Researcher: The target is an ANTAR domain-containing protein from unclassified Aureimonas: MANLSHDGEVLDAHMTAHLVALLALVRCLEENGSLRPGQYADALHMAMESGRRDLSDMTLAMLHGIREATLA

The starting minibinder is: SEEKERYKKEVRSSLELARKSEGLFLLFKSAVKQLIRAARRILARLAGEDEELVEKKEEDIEKIKEFLDNPDNEDGVDDFIDRVANIMQLILEN

Folding the sequences together gives this model.
Amino acid sequence: MANLSHDGEVLDAHMTAHLVALLALVRCLEENGSLRPGQYADALHMAMESGRRDLSDMTLAMLHGIREATLA
Amino acid sequence: SEEKERYKKEVRSSLELARKSEGLFLLFKSAVKQLIRAARRILARLAGEDEELVEKKEEDIEKIKEFLDNPDNEDGVDDFIDRVANIMQLILEN
Repeated sequence: MANLSHDGEVLDAHMTAHLVALLALVRCLEENGSLRPGQYADALHMAMESGRRDLSDMTLAMLHGIREATLA
Repeated sequence: SEEKERYKKEVRSSLELARKSEGLFLLFKSAVKQLIRAARRILARLAGEDEELVEKKEEDIEKIKEFLDNPDNEDGVDDFIDRVANIMQLILEN
């Protein structure tokens, strides 16, 4: 039987690592001019508005959190 | 409010599903932790502007974490749901 507490920590680490990697990528693209500052955040906002009827509120809250992180 | 009641309904449904399988609970716990992360970023911006709000939300976060460490506590379910809904409301309104 798997160690559920450990499995949860590994899963959370993977999800956090992907967020950090996404933020680093967005930052690199902004710094080299491939993205206008705030361009990715605007695209996320559009995706959230577009998906308002189909995405759960929990998903929208997490997308909002990602958007805020890209603006920091 | 109508929006908060919708958030509570989603949280309750997600928790009930998460209790059916070890894997689903791990995903649910991770999702709630990500909501906490999003909330804390907002609270860092509000520090110094609305300290009473920040203190109330930090208490919500602490109680959420306590439930996640002891999720078989049936007496804590309604309180947990309410506090996660508070965090979702903070995130979605800011």

Where is the site?

Modeller: It is mostly helical, spanning target residues A2 to L19 and S56 to A72, with hydrophobic side chains among acidic ones. The starting binder has no reliable placement there. Every structure and binding effect we discuss is a prediction, not an experimental finding.

Researcher: Give a verdict on K29L with R37F: tighter, looser or the same?

Modeller: Tighter, as predicted, so this becomes the running best. A defined complex appears, with binder F37 against target L19 and A69, while L29 makes no lasting contact. A ring plausibly suits that greasy patch better than charged arginine, though neither swap is tested alone.

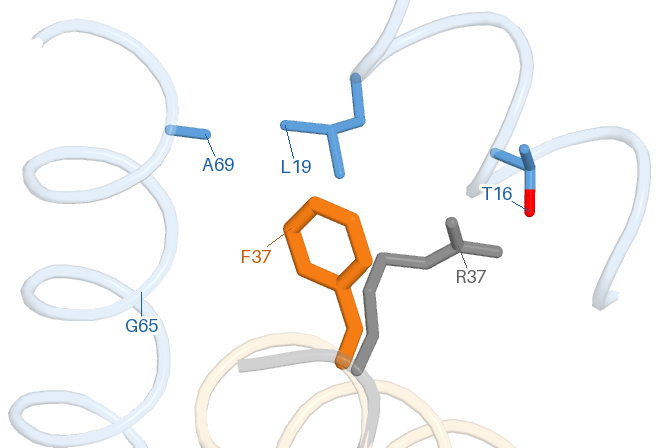
R37F near target L19, G65 and A69, with the old side chain gray, the new one orange and target residues blue. Only one of the repeated predictions is pictured each time, with dashes for its possible hydrogen bonds; a bond that most other predictions lack is treated as absent in the text.

Researcher: Would the R19K, E22H and Q34F mutant bind less well than the running best?

Modeller: No, it is predicted to bind better, and all three are kept. Binder E22 only grazes target L4, whereas H22 rests on it and hydrogen-bonds to D7, removing an acid near an acid. Binder F34 extends glutamine's contact with target M62 to I66. Binder position 19 stays uninvolved. Either interface swap could contribute.

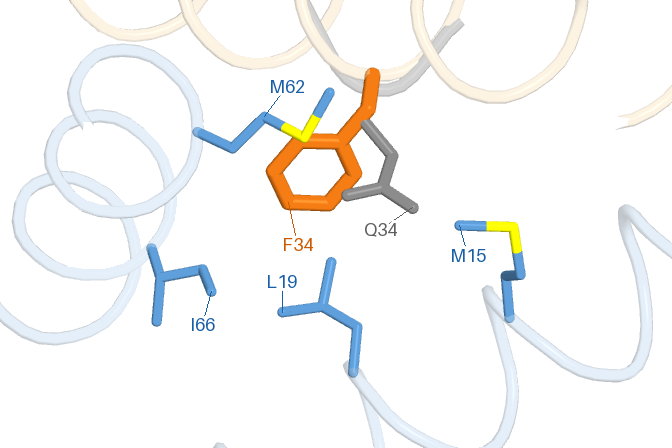
Q34F with target M15, L19, M62 and I66.

Researcher: Does F37V with M88R weaken or strengthen the association?

Modeller: It weakens it greatly in the prediction, leaving no dependable complex. Valine is probably too short to replace binder F37 against target L19 and A69, and arginine puts a charge where binder M88 lies on target D57 and M58.

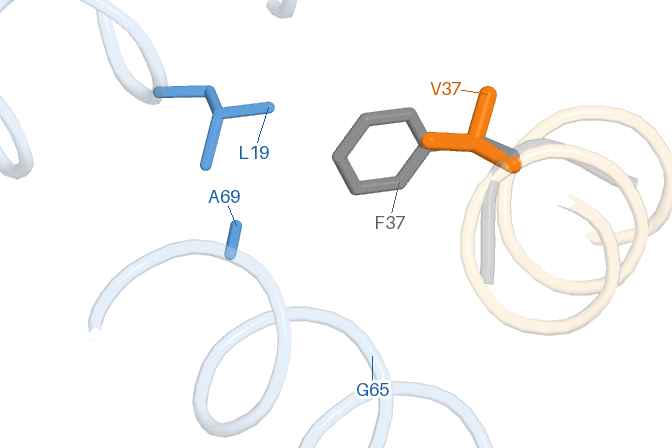
F37V overlaid on the earlier pose, with target L19, G65 and A69.

Researcher: Does L26S with A38R strengthen binding?

Modeller: No, predicted binding gets much weaker, with no clear docking. Serine gives up the hydrophobic bulk that binder L26 sets against target L4 and D7. Binder A38 just brushes target A61 and G65, where arginine may not fit.

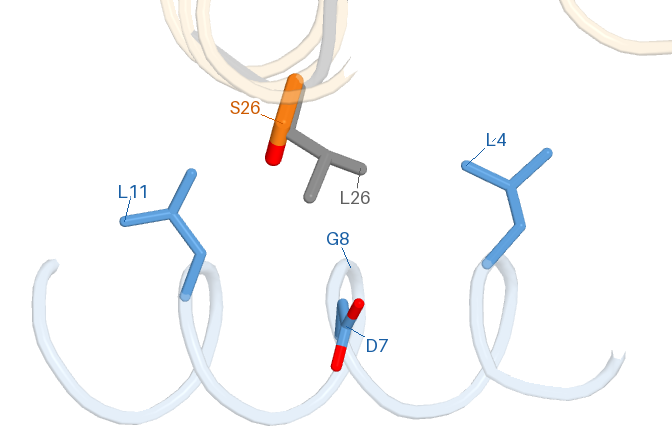
L26S overlaid on the earlier pose, with target L4, D7, G8 and L11.

Researcher: Would A31M be a step backward?

Modeller: Yes, modelled binding worsens. Binder A31 skims target M62, while methionine presses on both M58 and M62. Binder S14, F34 and R41 also gain contacts, with target M58, G65 and the E68 backbone respectively. These additions don't explain the decline.

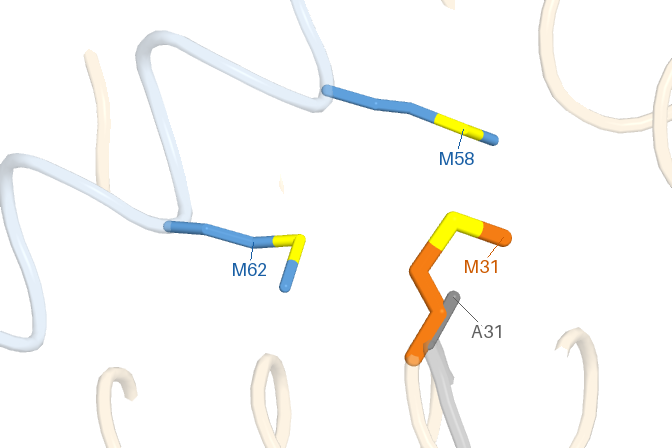
A31M beside target M58 and M62.

Researcher: Does L24A with S30Y give the target a stronger partner?

Modeller: Yes, a far stronger one by prediction, and the new running best. Binder position 24 has no persistent contact either way. Binder Y30 meets target L11 and M15 as serine does, but its ring probably covers them more fully. Binder L29 now reaches target L11, and K33 reaches G8 and D12, while H22 and L26 leave L4 and F37 leaves A69. Tyrosine's share isn't isolated.

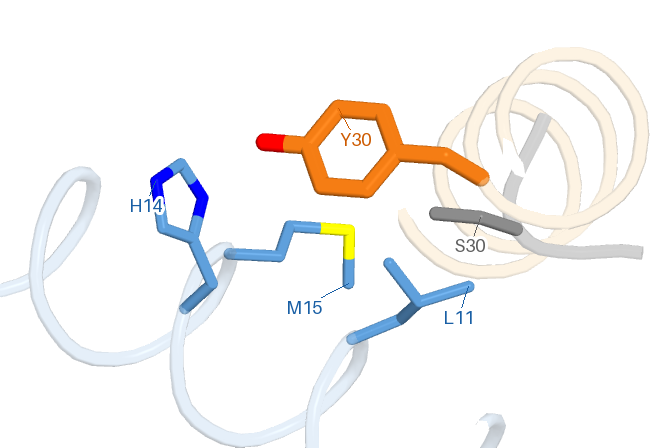
S30Y with target L11, H14 and M15.

Researcher: What is the verdict on F37S with D72S?

Modeller: Much looser, the model says. Binder F37 sits on target L19 and G65, and small, polar serine holds neither. Binder loop position 72 has no stable contact either way. Contacts shift too, with binder L29 and Y30 leaving target L11 and L27 taking it up. Losing the ring is the likelier cause.

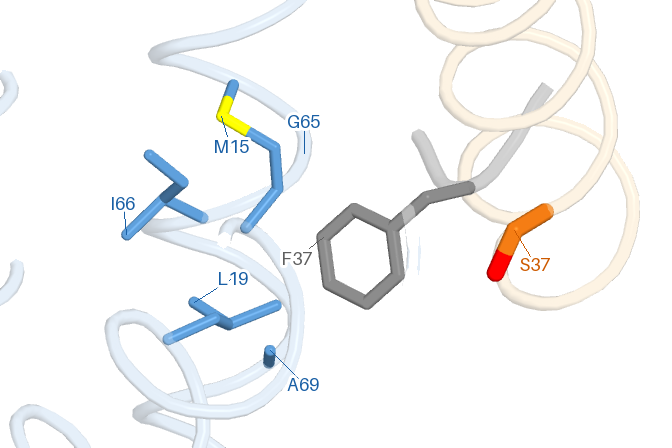
F37S with target M15, L19, G65, I66 and A69.

Researcher: Would R45M with L92M bind less well?

Modeller: Yes, less well, by prediction. Binder R45 forms a salt bridge with target E68, which methionine can only lean against. Binder M92 keeps leucine's contacts with target L60 and A61, so I suspect the lost charge pair.

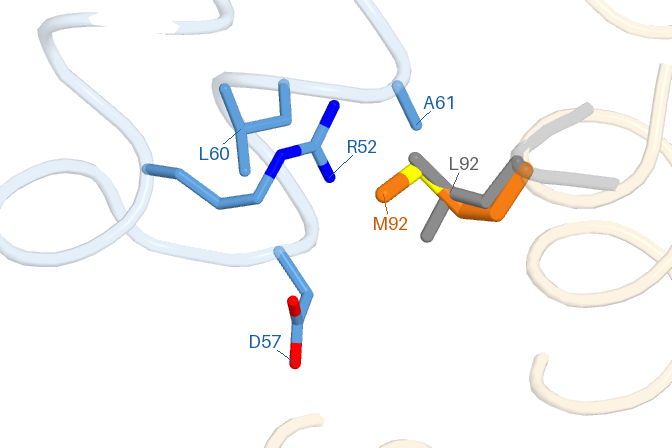
L92M with target D57, L60 and A61.

Researcher: Do L35I and A38E weaken or strengthen the association?

Modeller: They weaken the computed association sharply, and the placement becomes uncertain. Binder L35 lightly touches target M58, A61 and M62, and isoleucine branches closer to the helix backbone. Glutamate, like arginine earlier, may be too large and charged for the gap between binder position 38 and target A61 and G65.

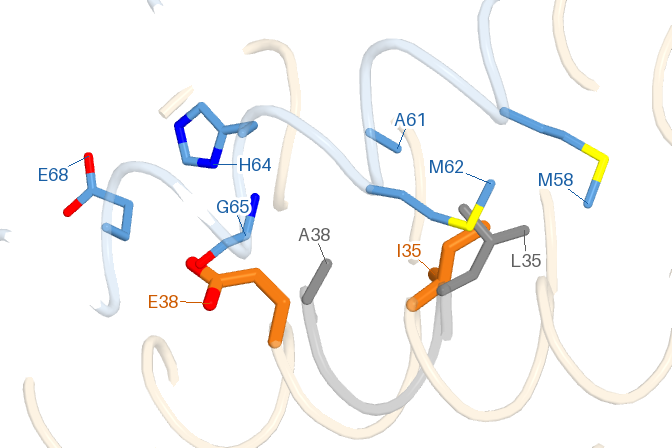
A38E and L35I with target M58, A61, M62 and G65.

Researcher: Do L26K, L35V and I42L strengthen binding?

Modeller: No, expected binding is far weaker, without a trustworthy complex. Binder L26 rests on target D7, yet offering that acid a lysine brings no rescue. Valine shortens binder L35, and leucine reshapes binder I42, which lies against target E68. Their effects can't be separated.

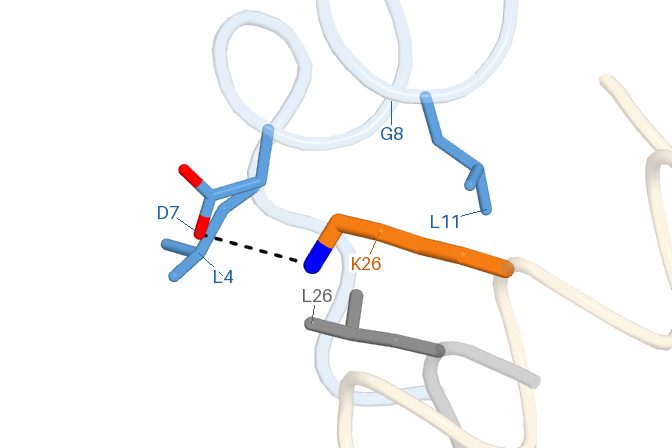
L26K with target L4, D7, G8 and L11.

Researcher: Would K33R with F37R be a step backward?

Modeller: Yes, a large predicted one. Binder K33 touches target G8 and forms a salt bridge with D12, whereas R33 only skims G8. Binder R37 takes over D12, abandoning L19 and G65. Binder Y30 also leaves target L11, and F34 leaves M15. The relocated salt bridge apparently can't repay the lost hydrophobic cover.

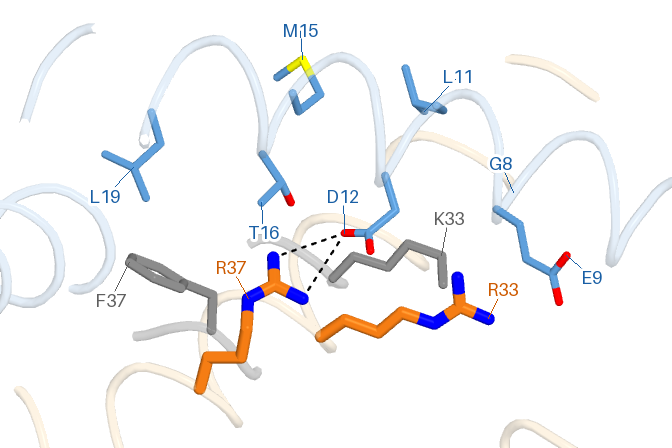
F37R and K33R with target G8, D12, M15 and L19.

Researcher: Do Y7F, E10W and D72Q make a stronger partner?

Modeller: No, a far weaker one in the model, with no settled position. Binder E10 hydrogen-bonds to target S56 and the backbone of D57 and M58, despite D57's like charge. Tryptophan cannot accept those bonds, a plausible cause. Binder Y7, against target D57, also loses its hydroxyl, while binder D72 has no regular contact to lose.

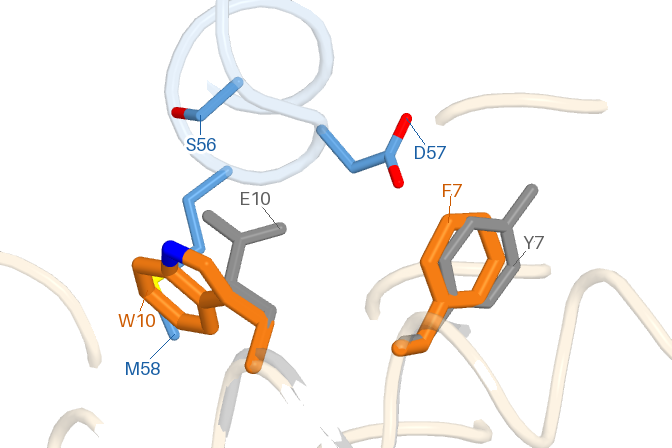
E10W and Y7F overlaid on the earlier pose, with target S56, D57 and M58.

Researcher: Tighter, looser or the same with Y30L, R45Y and M88K?

Modeller: Predicted to be far looser, with no convincing arrangement. The binder loses its ring over target L11 and M15, its positive charge at target E68, and its methionine against target D57 and M58. Any of these could matter.

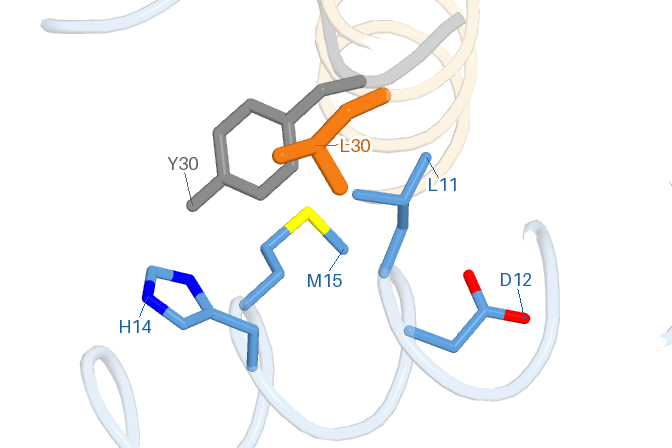
Y30L overlaid on the earlier pose, with target L11, H14 and M15.

Researcher: Would K33E with F34R bind less well?

Modeller: Yes, much less well, as modelled. Binder E33 loses target G8 and D12, and probably repels the latter. Binder F34 spans target M15, M62 and I66, but arginine retains only M62. Binder F37 also slips off target L19, and L29 and Y30 off L11.

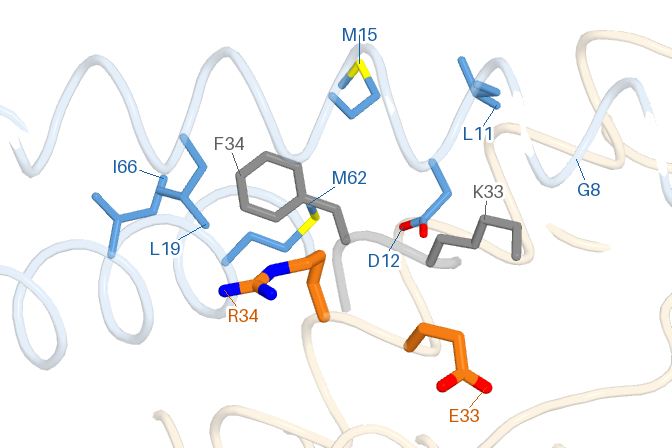
F34R and K33E with target G8, D12, M15, M62 and I66.

Researcher: Does E58R weaken or strengthen the association?

Modeller: It weakens the predicted association. Binder position 58, in the third helix, has no sustained target contact with either residue. Binder K33 loses its touch on target G8, but the contacts offer no clear explanation.

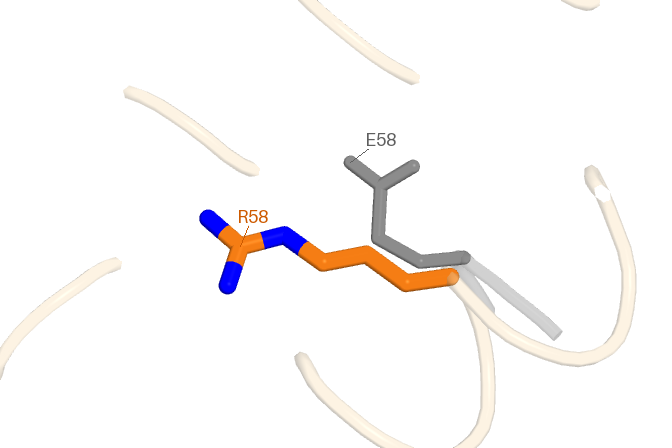
E58R, with no target residue close enough to draw.

Researcher: Does H22Y strengthen binding?

Modeller: Yes, it strengthens predicted binding and is kept. Binder H22 hydrogen-bonds to target D7. Tyrosine preserves that bond and also lies against D7 and A2, so its longer reach probably adds useful surface.

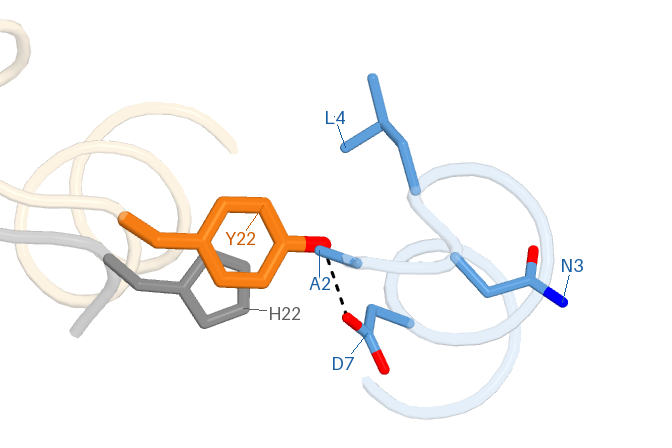
H22Y with target A2, N3, L4 and D7.

Researcher: Which design comes out best overall?

Modeller: That mutant, with a confidently modelled interface and far better predicted binding than the start. It carries R19K, E22Y, L24A, K29L, S30Y, Q34F and R37F: SEEKERYKKEVRSSLELAKKSYGAFLLFLYAVKFLIFAARRILARLAGEDEELVEKKEEDIEKIKEFLDNPDNEDGVDDFIDRVANIMQLILEN

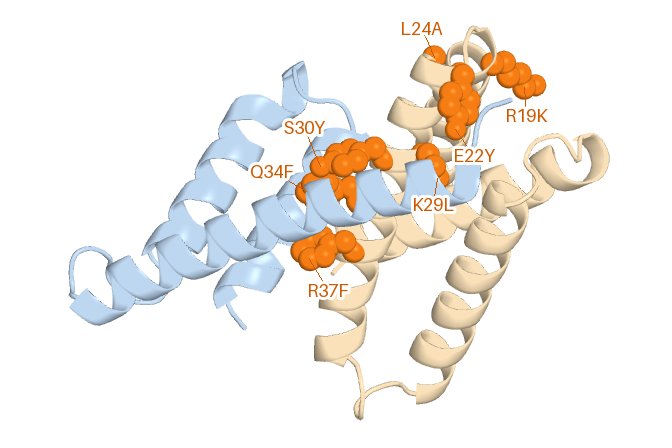
The final complex, target pale blue and binder pale orange, with side chains that differ from the start as orange spheres.

Researcher: What does this target want from a binder?

Modeller: The predictions favor an aromatic face on the binder's second helix: Y30 on target L11 and M15, hydrogen-bonded to H14; F34 on M15, M62 and I66; F37 on L19 and G65; and Y22 at A2 and D7. Binder F25, L26 and L29 extend the hydrophobic cover over target L4 and L11, while M88, I91 and L92 cover target M58, L60, A61 and H64.

Around that, they favor positive binder residues at target acids, with K33 at D12, R45 at E68 and R6 at D57, plus a hydrogen-bond acceptor at binder position 10. They disfavor enlarging binder A31 or A38, shrinking the rings, and putting charges at binder positions 26, 34, 37 or 88, though most of that evidence comes from combined swaps.